# A nanobody against a Collinsella LytTR-type domain

## The starting interface

The starting design was a 113-residue nanobody set against an HTH LytTR-type domain-containing protein from Collinsella.

Target sequence: MAQKHLTVQSGNALICLPLESIRYLESRRHYLIVHARCGTFRIRGKISEYAERLVCAGFVRTHRCYLVRIASDVKIRTVEVELADGTRIPVGRSYRETLLQVNS

Starting nanobody: QVQLQESGGGLVQAGGSLRLSCAASGNSEAFRNMGWYRQAPGKEREFVAAILINNITVYADSVKGRFTISRDNAKNTVYLQMNSLKPEDTAVYYCASSDLTYWGQGTQVTVSS

Predicted complex (target, then binder):
């Protein structure tokens, strides 16, 4: 079975990042930052398009600027999610209903 | 080996309802997250709905309030209840799982005006 990847550029090389290695995506004005275990990368695109592409890999919007891979070790709270490494990502008001389904 | 089999498609009048089923076999952890995508003629495949391991459900804006995704873990089956159907919903609907690695063959949904 082939593992799904996200292709990113690092210098002159193309790197295929396993989706399971990606912790979250962060939206900036004209690009996204991919936060992976091996480092951070810039990619083009809209966070909403990636949210739709990656949902079956467990990625969920927590905020207008954040798309987080919800693994079993992620703690979901009212105003933030906490990743396994202690990183805290905000949860926007309009995203709480979807995320709090886990807690109900 | 993982297999996904869609069923429940057909022809329906606008305003009507259909329920799609996706039966999964292979008893793999790859079924933790499952979703529905659709492709209309001449268009790219687009996301419809997903249900995740912790029962988080996610919907495309175009189907929110009309479609409901659910899962029966005992039958290893995911459902898409489609209400208030519109001609714009006409497409081949695909079931997907496991980081989009596994796909069904698709089931045709046609909504007539």
């Amino acid at each position: 079975m082939a593992q799904k990847h996200l292709t990113v550029q690092s210098g002159n090389a193309l790197i295929c990042l396993p989706l399971e290695s990606i912790r979250y995506l962060e939206s900036r004005r004209h690009y996204l930052i991919v936060h992976a275990r091996c480092g951070t990368f810039r990619i083009r695109g809209k966070i909403s398009e990636y949210a739709e592409r990656l949902v079956c890999a467990g990625f969920v919007r927590t905020h207008r600027c954040y798309l987080v891979r919800i693994a079993s070790d992620v703690k979901i709270r009212t105003v933030e999610v906490e990743l396994a490494d202690g990183t805290r990502i905000p949860v926007g008001r309009s995203y709480r209903e979807t995320l709090l389904q886990v807690n109900s | 080996q993982v297999q996904l089999q869609e069923s429940g498609g057909g022809l329906v009048q606008a305003g009507g309802s259909l329920r799609l089923s996706c039966a999964a076999s292979g008893n793999s952890e790859a079924f933790r997250n499952m979703g529905w995508y659709r492709q209309a003629p001449g268009k790219e495949r687009e996301f419809v709905a997903a249900i995740l391991i912790n029962n988080i459900t996610v919907y495309a804006d175009s189907v929110k309030g009309r479609f409901t995704i659910s899962r029966d873990n005992a039958k290893n089956t995911v459902y898409l209840q489609m209400n208030s159907l519109k001609p714009e919903d006409t497409a081949v609907y695909y079931c997907a799982s496991s980081d989009l690695t596994y796909w069904g063959q698709g089931t045709q949904v046609t909504v007539s005006s």

Residues are numbered sequentially along each chain, not by an antibody scheme. All structures were computer-generated, and their effects on binding were predicted rather than measured.

The nanobody gathered around the target helix bearing Glu52, Val55, Cys56 and Ala57. Its Phe47, Ala50, Leu52 and Val58 covered target Val55, while its Asn33 and Tyr37 hydrogen-bonded to the backbone of target Cys56 and Glu52, respectively. CDR2 reached target Gln101 and Val102, and CDR3 lay near the target's N-terminus. Each candidate was made from, and compared with, the best design so far, called the reference.

## The loops around the central helix

The CDR3 replacement T101D was expected to enhance affinity, and it became the reference. Binder Thr101 had rested on target Ala2, whereas aspartate only grazed target Lys4. Charge attraction may have helped, as may a new contact between binder Trp103 and target Met1, although binder Leu100 left target Cys56.

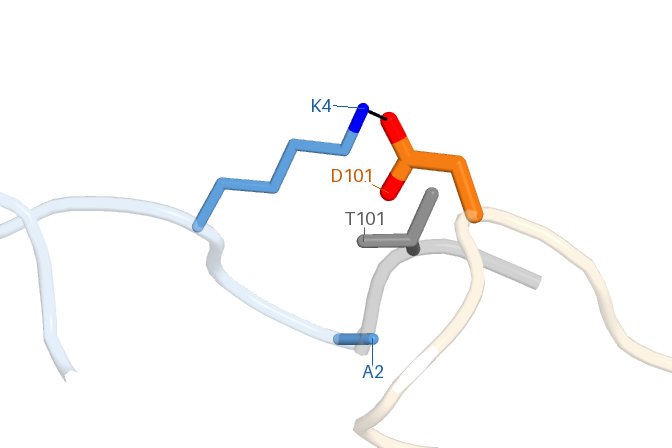
T101D beside target Ala2 and Lys4, with the old side chain gray, the new one orange and target residues blue. Each close-up shows one of several predicted models, with close polar atoms joined by dashes; the description keeps to bonds found in a majority of the models.

S98G, also in CDR3, was computed to be unfavorable. Serine had packed against target Cys56, but glycine merely brushed Cys56 and Ala57. Removing the side chain probably cost packing and loosened the loop.

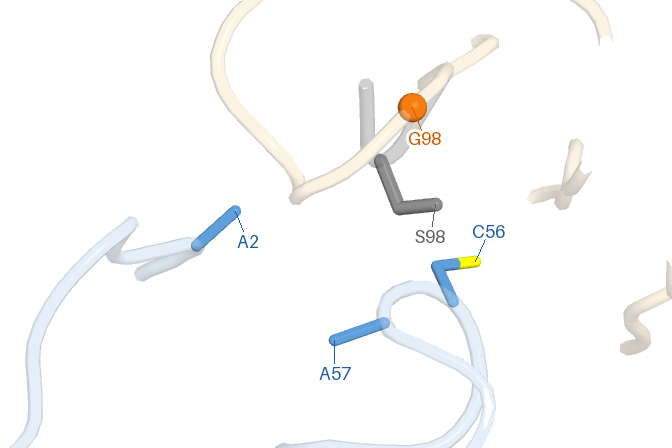
S98G with target Ala2, Cys56 and Ala57.

In CDR1, N33Q was expected to reduce affinity sharply. Asparagine had packed on target Cys56 and hydrogen-bonded to its backbone; glutamine bonded to the backbone of target Gly58 instead. The extra methylene apparently carried the amide past its original partner.

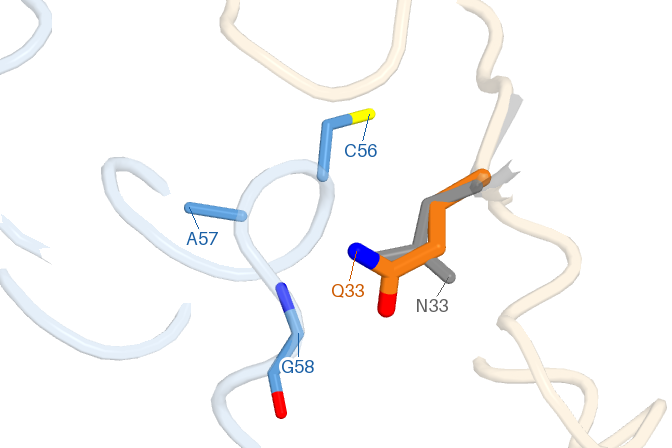
N33Q with target Cys56, Ala57 and Gly58.

A large predicted loss followed L52Y in CDR2. Leucine had lain against target Gly58, and with tyrosine the complex could not be modelled reliably. The rigid ring may have been too bulky for so close an approach.

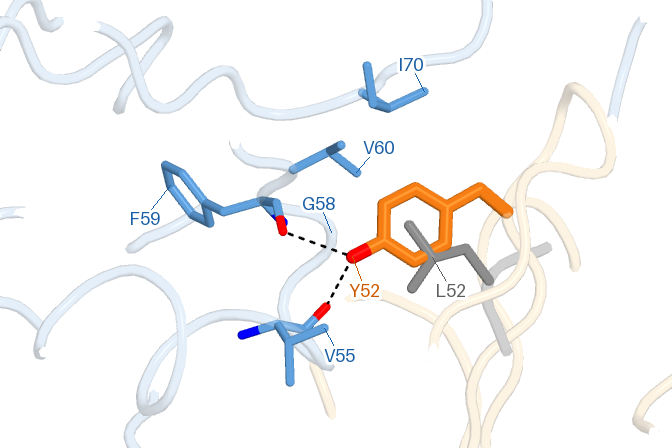
L52Y with target Val55, Gly58, Phe59, Val60 and Ile70.

N55S/S98W/D101E was computed to be strongly unfavorable. Binder Ser98 had packed on target Cys56, while the other two positions made only glancing contacts. No dependable pose emerged, so crowding by tryptophan was plausible but could not be singled out.

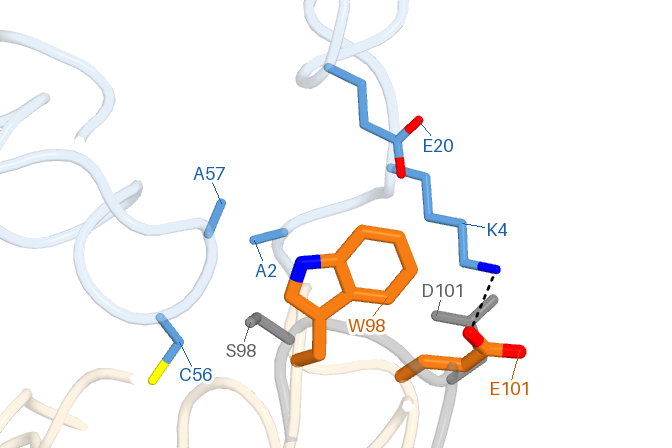
S98W and D101E with target Ala2, Lys4, Glu20, Cys56 and Ala57.

## CDR3 and the target's N-terminal region

D99Y was expected to enhance affinity and was carried forward. In the reference, binder Asp99 had no consistent partner, and in the starting design it had sat near the like-charged target Glu20. Tyrosine packed on target Lys4, Leu19 and Ala57, and its backbone hydrogen-bonded to those of target Gln3 and Cys56. A neutral ring probably suited this largely nonpolar patch and steadied the main chain. Elsewhere, binder Leu100 regained target Cys56, while contacts with target Val102 and Met1 were lost.

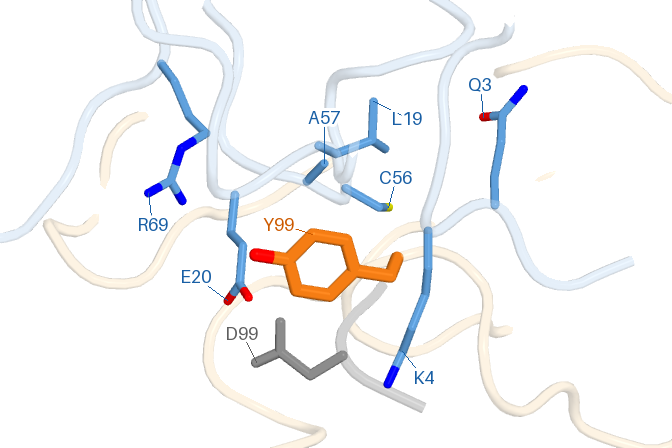
D99Y, with the old binder laid onto the new pose, among target Gln3, Lys4, Leu19, Glu20, Cys56, Ala57 and Arg69.

The reversion D101T left predicted affinity essentially unchanged, so the reference kept aspartate. Binder Asp101 had by now formed a salt bridge with target Lys4, whereas threonine only skimmed Ala2 and Lys4. With Tyr99 in the binder, that ion pair seemed to add little.

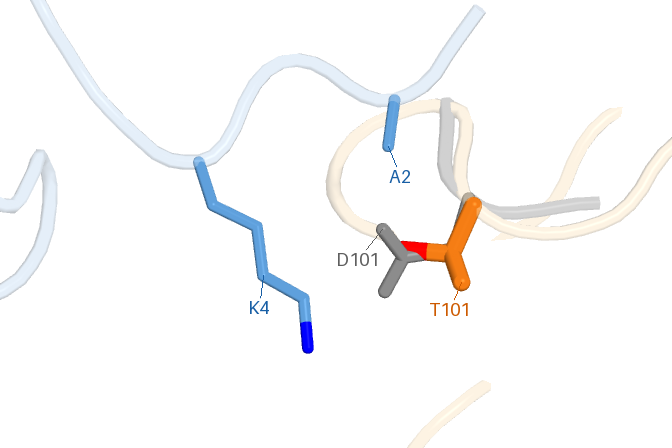
D101T with target Ala2 and Lys4.

## CDR2 and CDR3 at opposite sides of the site

N55H/T57R/D101T was computed to be favorable, and this candidate became the reference. Binder Arg57 preserved threonine's hydrogen bond to target Gln101 and added a backbone hydrogen bond to that residue. Binder His55, like asparagine, made only light contact nearby, and the salt bridge to target Lys4 disappeared. Binder Tyr37 exchanged packing on target Cys56 for a hydrogen bond to the target Glu52 backbone. Because D101T alone had been neutral, the gain probably came from the CDR2 pair, whose contributions were not separated.

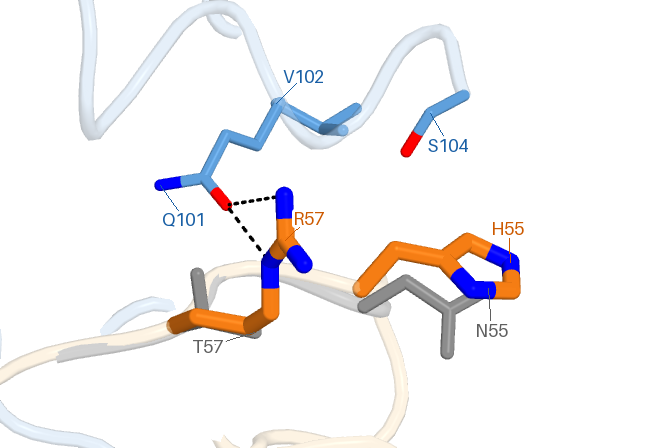
T57R and N55H with target Gln101, Val102 and Ser104.

N54L/R57T/Y99D was expected to reduce affinity greatly. Binder Thr57 lost arginine's bonds to target Gln101, and binder Asp99 lost tyrosine's packing and backbone bonds. Binder Leu54, like asparagine, only grazed the area around target Ile70. Both flanks weakened together, and new packing by binder Ile53 evidently did not compensate.

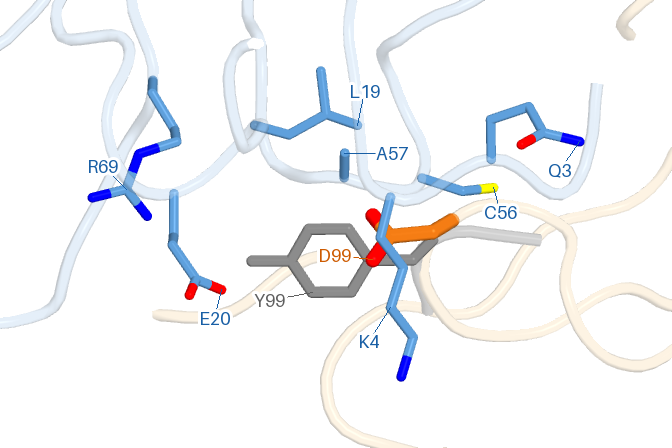
Y99D with target Gln3, Lys4, Leu19, Glu20, Cys56, Ala57 and Arg69.

On its own, Y99T was computed to be highly unfavorable. Threonine made faint contact with target Gln3 and Lys4, losing the ring's packing and both backbone bonds. Removing aspartate's charge was therefore unlikely to be tyrosine's only merit; its size and shape appeared to matter.

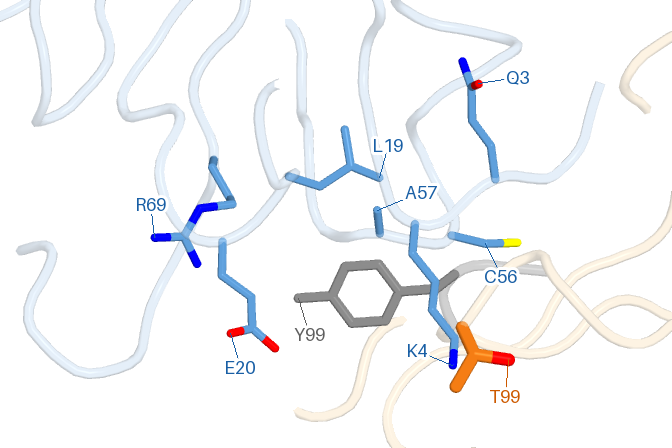
Y99T with target Gln3, Lys4, Leu19, Glu20, Cys56, Ala57 and Arg69.

For R57K/Y99F/L100F, the expected reduction in affinity was large. Binder Lys57 kept the positive charge but not the bonds to target Gln101. Binder Phe99 retained the backbone bond to target Cys56 but lost the one to Gln3, and binder Phe100 spread from Cys56 onto target Arg53 and Leu54. The missing hydrogen bonds offered an explanation, though no single replacement could be blamed.

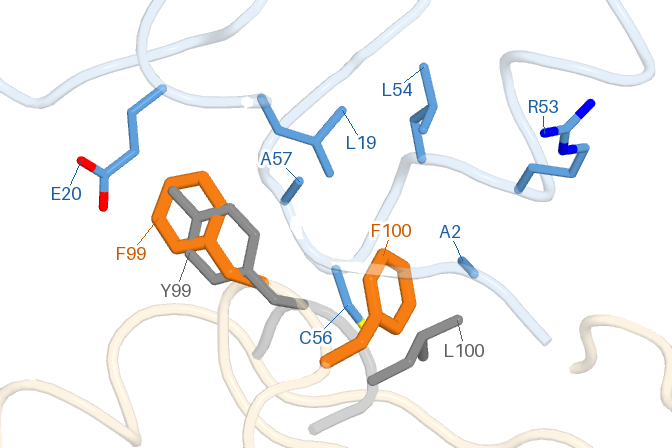
Y99F and L100F with target Ala2, Leu19, Glu20, Arg53, Leu54, Cys56 and Ala57.

## The nonpolar surface around target Val55 and Val60

A50V in CDR2 was computed to be unfavorable. Alanine had packed on target Val55, and valine reached Cys56 as well. However, binder Leu52 left Val55 and binder Tyr37 lost its hydrogen bond, suggesting that the branched side chain disturbed its neighbors.

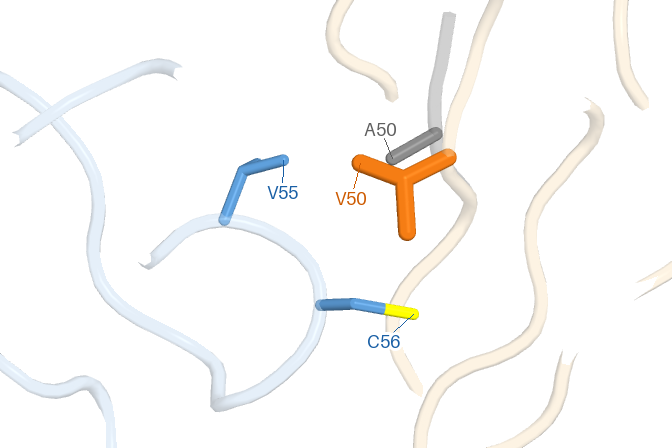
A50V with target Val55 and Cys56.

I56F, in the same loop, was expected to reduce affinity markedly. Isoleucine had packed on target Val60 and Leu99; phenylalanine kept both and added target Ile70, Ile76 and Val102. These extra contacts did not explain the loss, which may have reflected strain.

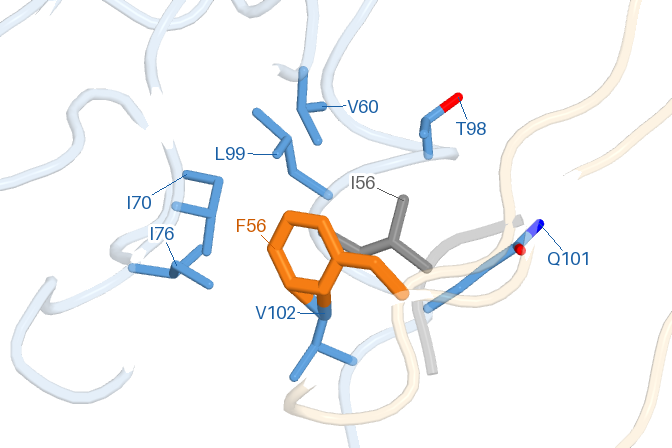
I56F with target Val60, Ile70, Ile76, Thr98, Leu99, Gln101 and Val102.

M34I/G35V/Y99S proved strongly unfavorable in the computation and yielded no trustworthy pose. Binder Met34 and Gly35 in CDR1 had scarcely touched target Cys56. Loss of the Tyr99 ring was a likely contributor, but the two branched residues could also have distorted the nanobody.

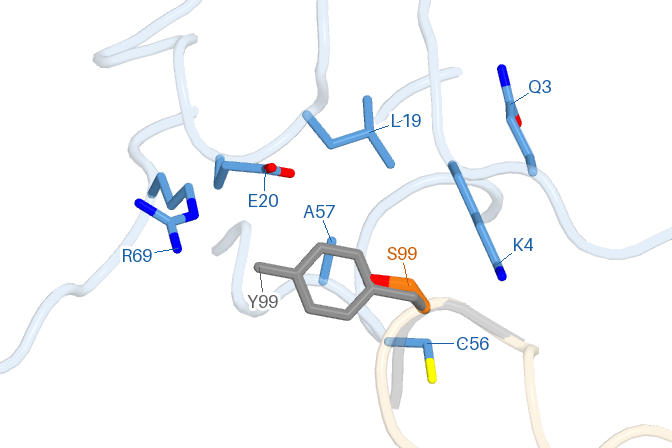
Y99S with target Gln3, Lys4, Leu19, Glu20, Cys56, Ala57 and Arg69.

A50F was computed to be roughly neutral and was not adopted. Phenylalanine extended alanine's contact from target Val55 to Cys56, and binder Asn33 and Tyr37 lost their hydrogen bonds. New packing by binder Leu52 on target Val60 and Ile70, and by binder Ile56 on Ile70, perhaps balanced this. Size alone thus could not explain valine's penalty.

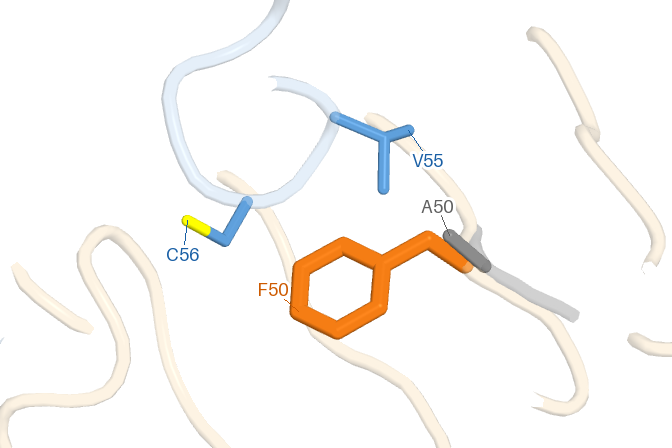
A50F with target Val55 and Cys56.

A steep fall in affinity was expected for A50I/R57M/S98Q. Binder Ile50 touched target Val55 and Cys56, and the Asn33 and Tyr37 bonds again vanished. Binder Met57 packed on target Gln101 without arginine's hydrogen bonds, while binder Gln98, like serine in this reference, hardly met Cys56. The combined polar losses probably outweighed the added packing.

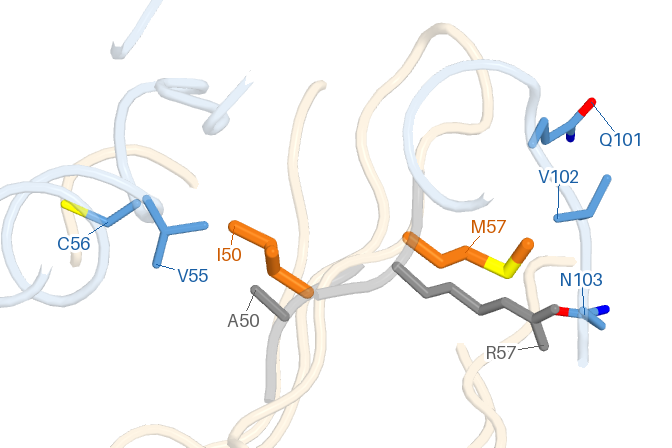
R57M and A50I with target Val55, Cys56, Gln101, Val102 and Asn103.

I56F/S98T/Y99F was computed to be very unfavorable. All three positions kept their contacts, including the packing and both backbone bonds at binder position 99, but binder Arg57 lost its backbone bond to target Gln101. Since I56F alone had been costly, the result said little about phenylalanine at 99.

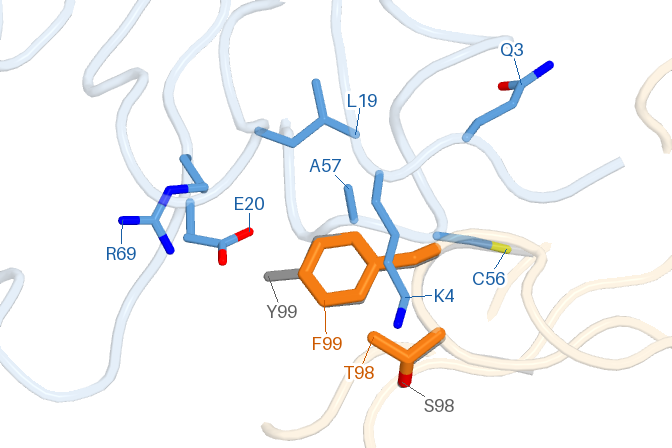
Y99F and S98T with target Gln3, Lys4, Leu19, Glu20, Cys56, Ala57 and Arg69.

## What the target asks of a binder

The best design differed from the start by N55H/T57R/D99Y, with position 101 back at threonine. Its interface was modelled with confidence, and it was expected to have much higher affinity than the starting nanobody.

Final nanobody: QVQLQESGGGLVQAGGSLRLSCAASGNSEAFRNMGWYRQAPGKEREFVAAILINHIRVYADSVKGRFTISRDNAKNTVYLQMNSLKPEDTAVYYCASSYLTYWGQGTQVTVSS

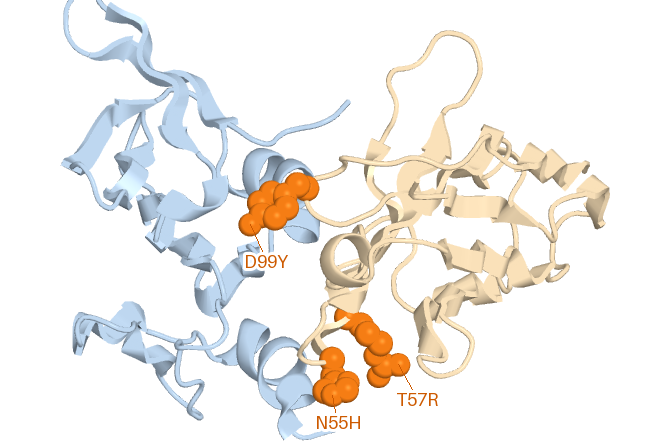
The final complex, with the target pale blue, the binder pale orange and side chains that differ from the start as orange spheres.

The predictions favored a binder that covered target Val55 and Cys56 with nonpolar side chains (Phe47, Ala50, Leu52, Val58 and Leu100) and met the nearby backbone with Asn33 and Tyr37. On one flank, they favored tyrosine at binder position 99, packed on target Lys4, Leu19 and Ala57 and secured by backbone bonds. On the other, they favored binder Ile56 against target Val60 and Leu99, with Arg57, introduced alongside His55, hydrogen-bonding to target Gln101. An acid at binder position 101 was dispensable once Tyr99 was present.

The predictions argued against small or acidic residues at binder position 99, glycine at 98, glutamine at 33, valine at 50, tyrosine at 52 and phenylalanine at 56. Every candidate that gave up Arg57 also fared poorly, though always with other replacements. Beyond position 99, added hydrophobic bulk brought no predicted gain, even where it touched more of the target.